Engineer: The surface this minibinder covers on a bacterial MOSC domain-containing protein is made of helices and loops, with charged side chains among nonpolar ones.

The target is: MNTETAAFVSAFATRAECDAALPYILDAPKDDVAIETLCFRPGYGERSFPERIQLSVARGIEGERWGVAPWLKLADGSGDPRIQVSILPKRIMDLCWRDRVNTPHPGDTMVADIDVTEDNMPVGTRLQIGSAVIEVSDKFNTACIKWKERYGGKSLRWLNHRPYRPLRLRGILCRVVQDGEIRATDRIRKQA

The 64-residue starting binder is: SAFSKMSEKELIELIAPIAEALEEAYDDSGGSSFSAKDPRMKDLAKSYDEIAKELIERYKKRKQ

A model of the two together, with the target as the first chain:
Amino acid sequence: MNTETAAFVSAFATRAECDAALPYILDAPKDDVAIETLCFRPGYGERSFPERIQLSVARGIEGERWGVAPWLKLADGSGDPRIQVSILPKRIMDLCWRDRVNTPHPGDTMVADIDVTEDNMPVGTRLQIGSAVIEVSDKFNTACIKWKERYGGKSLRWLNHRPYRPLRLRGILCRVVQDGEIRATDRIRKQA
Amino acid sequence: SAFSKMSEKELIELIAPIAEALEEAYDDSGGSSFSAKDPRMKDLAKSYDEIAKELIERYKKRKQ
Repeated sequence: MNTETAAFVSAFATRAECDAALPYILDAPKDDVAIETLCFRPGYGERSFPERIQLSVARGIEGERWGVAPWLKLADGSGDPRIQVSILPKRIMDLCWRDRVNTPHPGDTMVADIDVTEDNMPVGTRLQIGSAVIEVSDKFNTACIKWKERYGGKSLRWLNHRPYRPLRLRGILCRVVQDGEIRATDRIRKQA
Repeated sequence: SAFSKMSEKELIELIAPIAEALEEAYDDSGGSSFSAKDPRMKDLAKSYDEIAKELIERYKKRKQ
């Protein structure tokens, strides 16, 4: 068999592949999970994967882009706290991020294998992570043009599919409600 | 609906070609989300939405 017929690689996820993965995605653990990656974005296009980050109610992730150039602002021009921290489900990242050589990590604060659906984490759910506490906000995380550029338009349209909104396939956005430190070795736990 | 009588496997197998047809129509339109001009695509989009809703309802029940 020649290599032309055997080696078809680097295709973007199709919508059919995404829908087929949905049962697996929704079977993610509901609580008390490890952090897969901890990502820090001090400026546009900059990403690092530190061992720890500092969180504050007032400033979000210390030194991170939200404090200087937030993509969402309140009426007074200050950063909207609902977007200070993000969590991307690992199973979504693994489905969609196929060309890891030529495209960057999605840039979410944390990637973890956890169920972030509205049923599991209604708005106002608090998560203890290290000494910090974050709270799930009512800001829906819509996959944007950068997702399309990096991971393809088919997964973009799938993530933003209106009937799937309660599943929060693109992940969640949270505010900081207790100052603290998150280490890459910490776990994400719901507060009782 | 007829979808409520199908297994999860049958629903996944059914939604896949519908998803592919909708994506092909999207590509043919030059990337416009306005495929509503073709009545056959409108029916397929409706079917896609209905199957997706059935899958979601089943997953909600499983997650108690």

Analyst: Every structure and binding outcome here is a computed prediction, not a measurement.

Engineer: Binder Tyr26, in helix 1, lies against target Arg157 and hydrogen-bonds to it. Does mutating tyrosine 26 to glutamate hurt or help binding?

Analyst: It is predicted to hurt. No reliable pose emerges. Perhaps this arginine favors a flat ring here over an opposite charge.

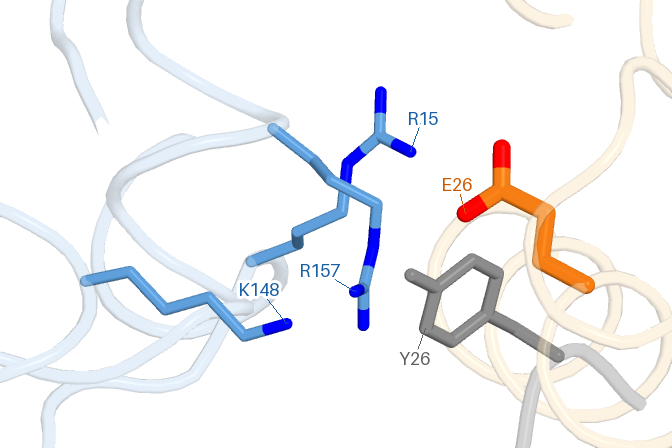
Tyrosine 26 to glutamate, with the old side chain gray, the new one orange, and target Arg15, Lys148 and Arg157 blue. Dashes in these pictures mark polar contacts in a single prediction; only those that persist from model to model count as bonds in the text.

Engineer: In helix 2, binder Tyr48 touches target Arg15, Asp19 and His161, hydrogen-bonding to the arginine and aspartate. Is binding stronger or weaker with tyrosine 48 to phenylalanine?

Analyst: Far weaker in the prediction, with no dependable placement. Only the hydroxyl is removed, so its hydrogen bonding probably anchors the interface.

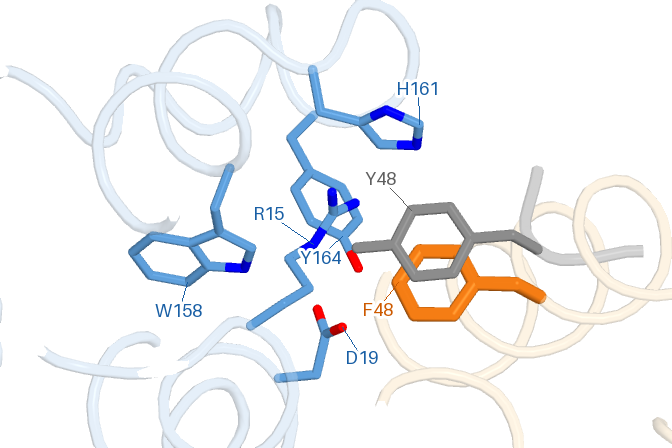
Tyrosine 48 to phenylalanine, with target Arg15, Asp19 and His161.

Engineer: Binder Ala52, in helix 2, rests on target Tyr164. Does alanine 52 to arginine compromise binding?

Analyst: Yes, predicted binding is badly compromised. The pose becomes uncertain, probably because a long, charged side chain cannot fit where a methyl group sits.

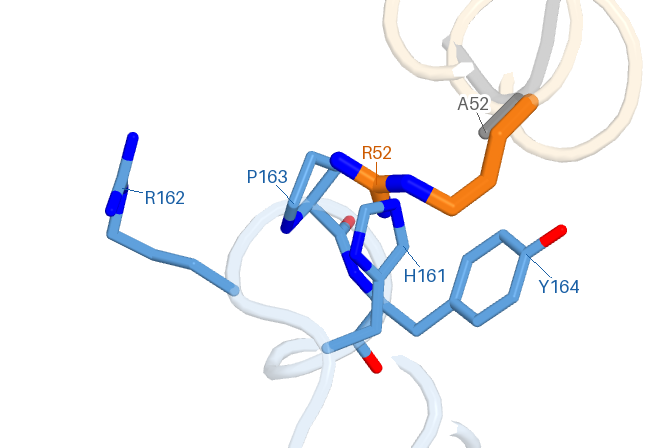
Alanine 52 to arginine, overlaid on the earlier pose, with target Arg162, Pro163 and Tyr164.

Engineer: Binder Arg62, late in helix 2, grazes target Pro23 and Asp27. What is the effect of arginine 62 to lysine?

Analyst: Neutral: modelled binding is essentially unaltered. Lysine finds no lasting contact, suggesting a peripheral position.

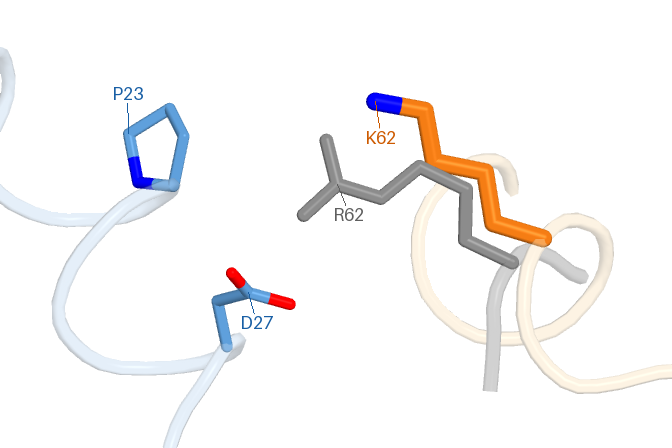
Arginine 62 to lysine, with target Pro23 and Asp27.

Engineer: Binder Glu20, in helix 1, sits against target Ala16. Would you agree or disagree that glutamate 20 to arginine beats the running best?

Analyst: Disagree; they are predicted to be about equal. Arginine just brushes Ala16, and charge seems to matter little here.

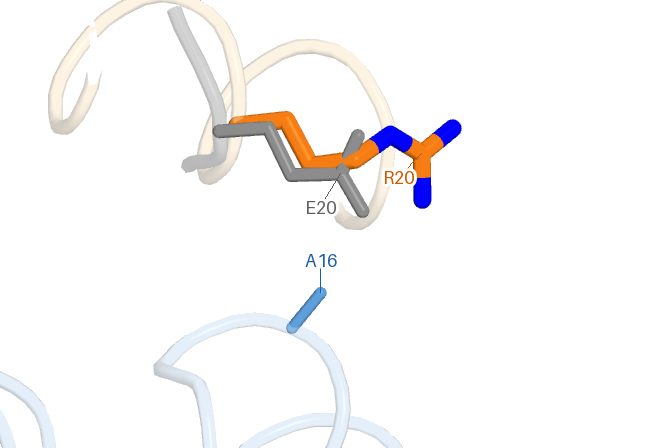
Glutamate 20 to arginine, with target Ala16.

Engineer: Nearby, binder Glu23 forms salt bridges with target Arg15 and Arg157 and touches Lys154. How does glutamate 23 to lysine change affinity?

Analyst: Expected affinity falls sharply, and no convincing pose remains. Placing a positive charge among positive neighbors probably turns attraction into repulsion.

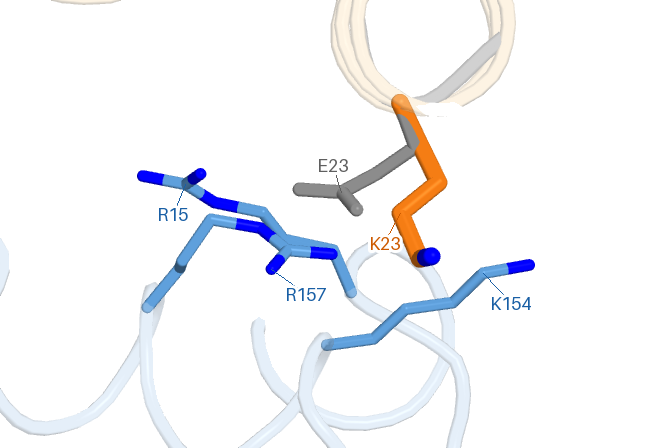
Glutamate 23 to lysine, overlaid on the earlier pose, with target Arg15, Lys154 and Arg157.

Engineer: Binder Lys60, in helix 2, skims target Asp119. Does lysine 60 to isoleucine hurt or help?

Analyst: Neither, as modelled. Isoleucine grazes target Asp119 and Leu167, apparently too lightly to matter. Binder Glu20 gains a hydrogen bond to the backbone of target Ala16, without evident benefit.

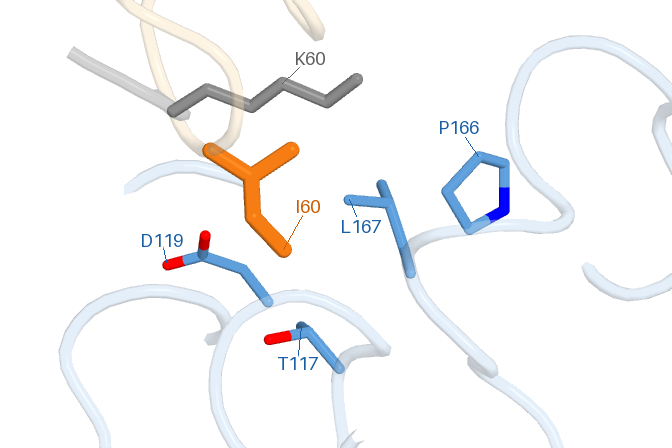
Lysine 60 to isoleucine, with target Asp119 and Leu167.

Engineer: Returning to the binder's ring against target Arg157, is binding stronger or weaker with tyrosine 26 to tryptophan?

Analyst: Neither; computed binding is about equal, so the starting design remains the running best. Tryptophan keeps the packing without the hydrogen bond, and binder Glu20 again bonds to the target backbone. Given the glutamate result, the ring seems the useful feature.

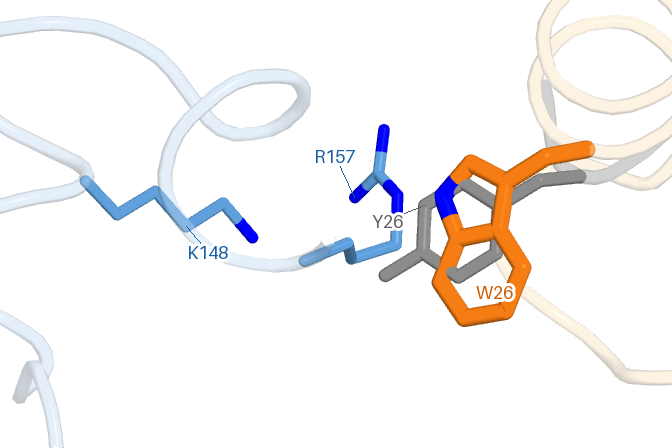
Tyrosine 26 to tryptophan, with target Lys148 and Arg157.

Engineer: Binder Lys60 scarcely reaches target Asp119. Does lysine 60 to arginine compromise binding?

Analyst: No, it strengthens predicted binding and becomes the running best. Arginine forms a salt bridge with target Asp119 and leans on Pro166, while binder Tyr59 gains contact with target Thr117. Arginine's longer reach and broad charged tip probably suit the carboxylate.

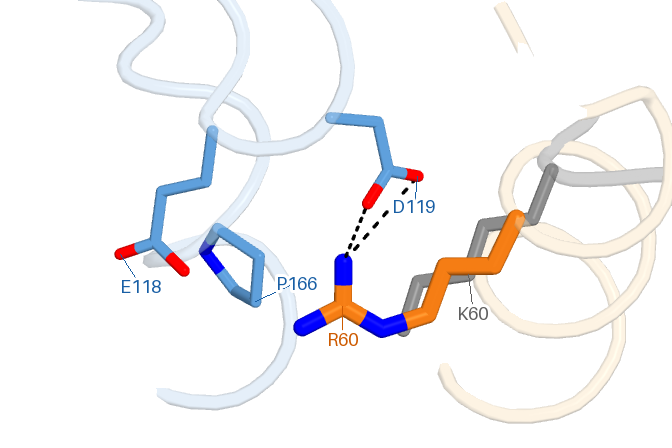
Lysine 60 to arginine, with target Glu118, Asp119 and Pro166.

Engineer: With that arginine engaging target Asp119 and Pro166, how would you characterise arginine 60 to valine?

Analyst: Unfavorable: predicted binding suffers. Short, uncharged valine makes no consistent contact, which supports the salt bridge explanation. Arg60 stays.

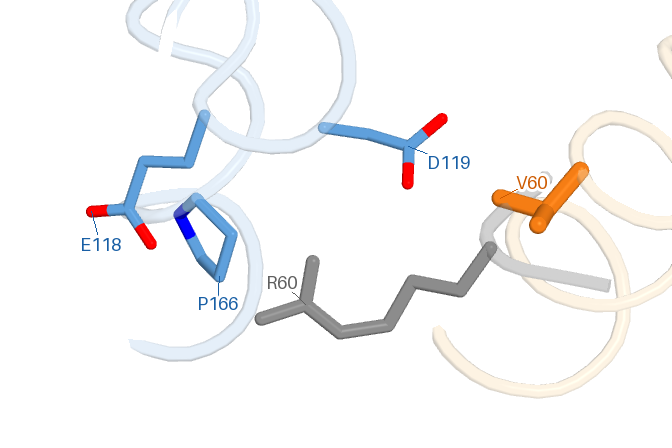
Arginine 60 to valine, with target Glu118, Asp119 and Pro166.

Engineer: Binder Ala45, in helix 2, has no stable target contact. Agree or disagree: alanine 45 to tryptophan makes a better binder?

Analyst: Agree; it is predicted to bind far better, and joins Arg60 in the running best. The large ring settles against target Arg15 and His161, plausibly filling space alanine leaves empty. Binder Tyr48 gains a hydrogen bond to target Tyr164 and binder Ala19 meets target Ala16, though binder Lys53 leaves target Pro163.

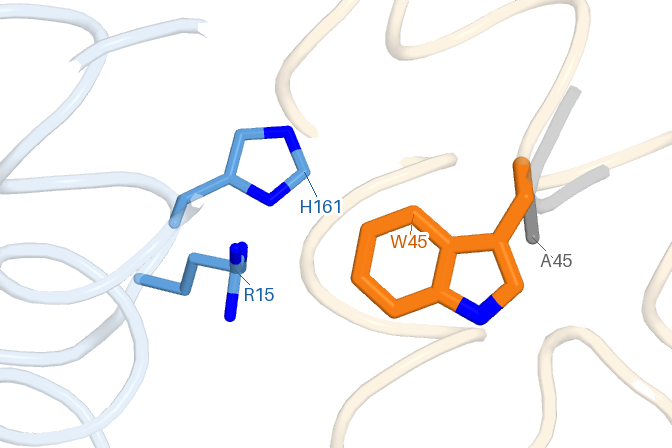
Alanine 45 to tryptophan, with target Arg15 and His161.

Engineer: One helical turn along, binder Asp49 hydrogen-bonds to target His161. How does aspartate 49 to leucine change affinity?

Analyst: It greatly lowers predicted affinity, leaving no trustworthy pose. Leucine cannot hydrogen-bond through its side chain, which likely deprives the histidine of a polar partner.

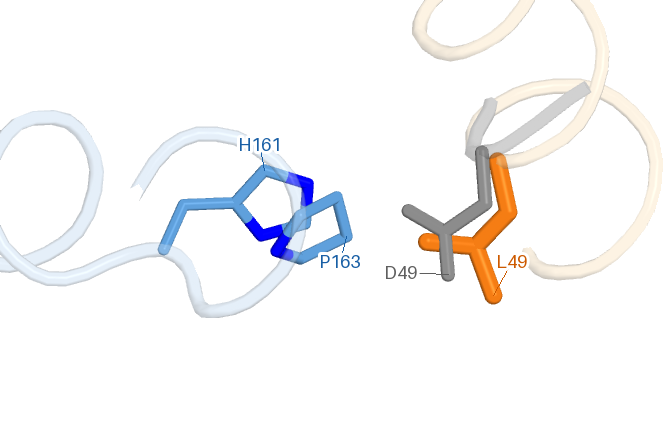
Aspartate 49 to leucine, with target His161 and Pro163.

Engineer: In the running best, binder Tyr26 simply rests against target Arg157. Does tyrosine 26 to tryptophan hurt or help in this setting?

Analyst: Neither, by prediction. Tryptophan makes the same contact, so either ring appears adequate. Tyrosine stays.

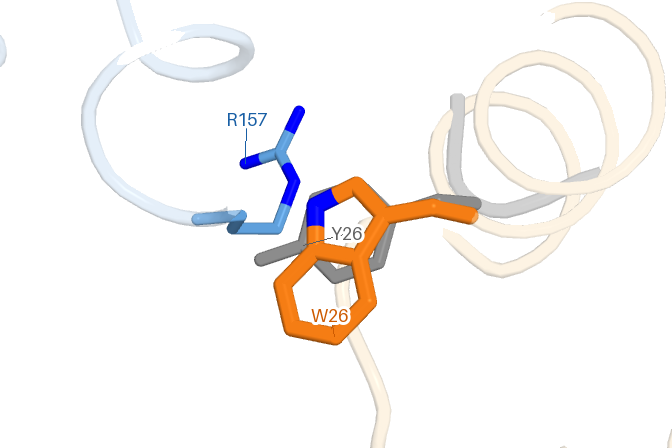
Tyrosine 26 to tryptophan, with target Arg157.

Engineer: Binder Tyr48 now hydrogen-bonds to target Arg15, Asp19 and Tyr164. Is binding stronger or weaker with tyrosine 48 to tryptophan?

Analyst: Far weaker, as modelled, and the binder cannot be placed reliably. Tryptophan is bulkier and lacks the hydroxyl, so it probably cannot reproduce that network.

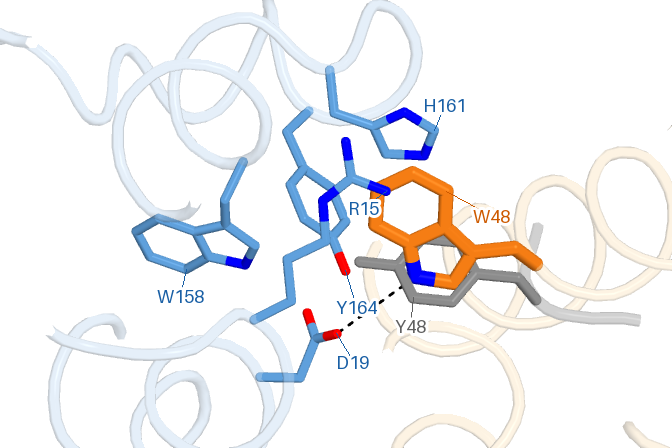
Tyrosine 48 to tryptophan, with target Arg15, Asp19 and Tyr164.

Engineer: Within that same network, does tyrosine 48 to arginine compromise binding?

Analyst: Yes, severely, according to the prediction. No pose is credible. Arginine might pair with target Asp19 but also repel Arg15; the site seems to need tyrosine's ring and hydroxyl together.

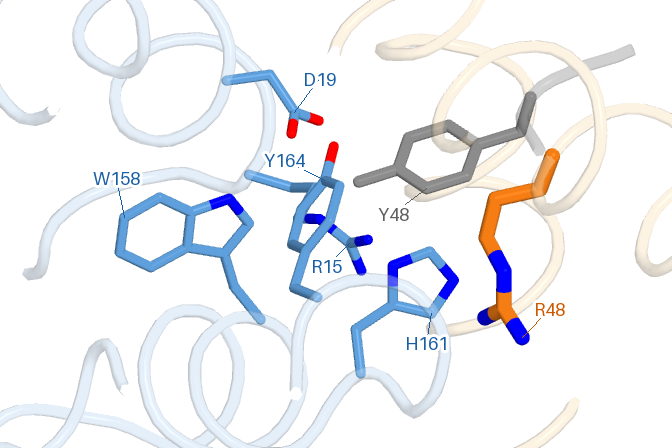
Tyrosine 48 to arginine, with target Arg15, Asp19 and Tyr164.

Engineer: Lys63, in the binder's tail, forms a salt bridge with target Asp115 but lies against the like-charged Lys30. What effect does lysine 63 to glutamate have?

Analyst: A neutral one on computed binding. Glutamate pairs with target Lys30 but sits near Asp115, so attraction and repulsion apparently just trade places.

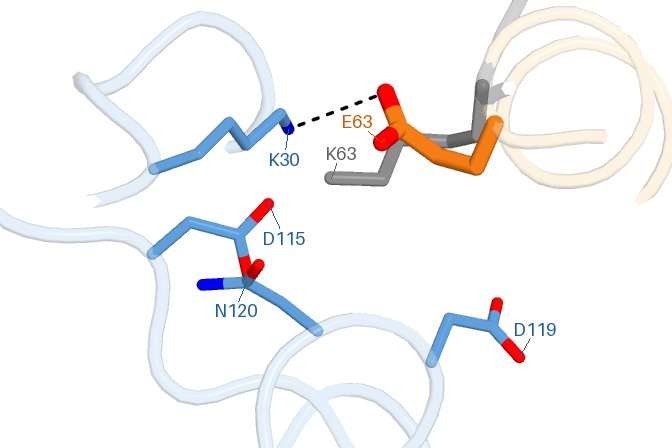
Lysine 63 to glutamate, with target Lys30 and Asp115.

Engineer: Back at the binder's hydrogen bond to target His161, suppose I claim aspartate 49 to glutamate beats the running best. Agree or disagree?

Analyst: Disagree; it is predicted to bind worse. Glutamate only brushes His161, binder Trp45 loses target Arg15, and binder Tyr48 loses its bond to target Tyr164. Charge is preserved, so the extra length is the likely problem.

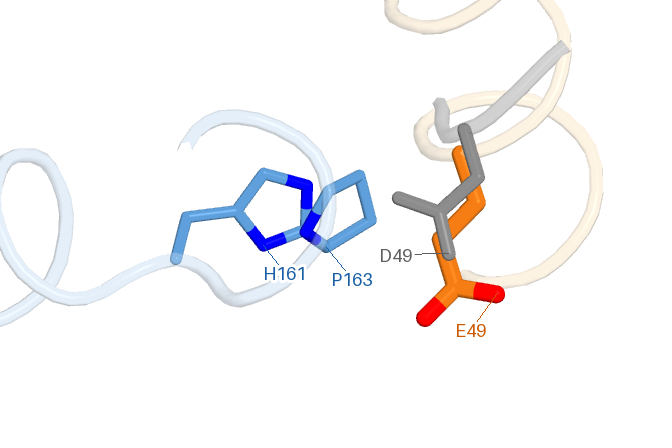
Aspartate 49 to glutamate, with target His161 and Pro163.

Engineer: Binder Arg62 now has no persistent target contact. How does arginine 62 to alanine change affinity?

Analyst: Expected affinity is about unchanged. Alanine likewise finds no partner. Binder Tyr48 gains packing against target Tyr164, while binder Trp45 loses target Arg15 and binder Tyr59 loses a hydrogen bond to target Asp115. The contacts don't explain why these shifts leave no net effect.

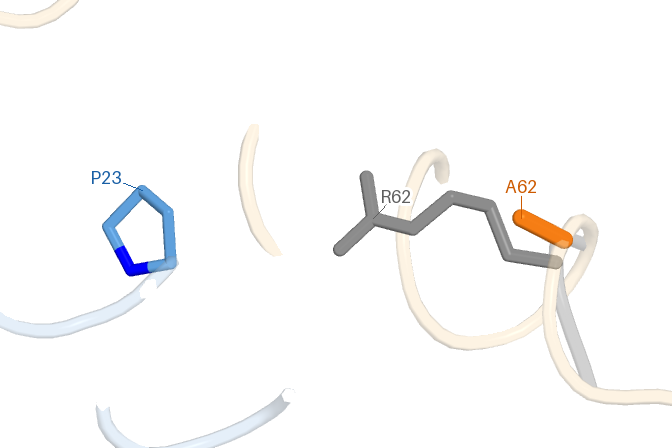
Arginine 62 to alanine, with target Pro23.

Engineer: Which design is best overall?

Analyst: The one carrying lysine 60 to arginine and alanine 45 to tryptophan. It is predicted to bind far better than the start, with a confidently modelled interface.

Its sequence is: SAFSKMSEKELIELIAPIAEALEEAYDDSGGSSFSAKDPRMKDLWKSYDEIAKELIERYRKRKQ

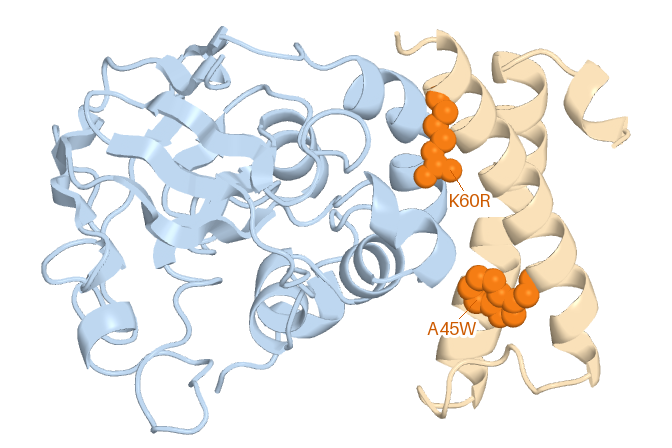
The final complex, with the target pale blue, the binder pale orange, and binder Trp45 and Arg60 as orange spheres.

Engineer: What does this target want from a binder?

Analyst: The predictions favor an interface built around target Arg15, Asp19 and His161. There the binder supplies tyrosine's ring and hydroxyl at 48, a broad tryptophan at 45 and a short, polar aspartate at 49. They also favor glutamate at 23 facing target Arg15 and Arg157, an aromatic ring at 26, a small residue at 52 against target Tyr164, and arginine at 60 reaching target Asp119.

Binder positions 20, 62 and 63 tolerate the mutations tried. The predictions argue against replacing Tyr48, and against positive charge at 23, glutamate at 26, a long charged side chain at 52, a longer or nonpolar one at 49, or giving up the salt bridge at 60.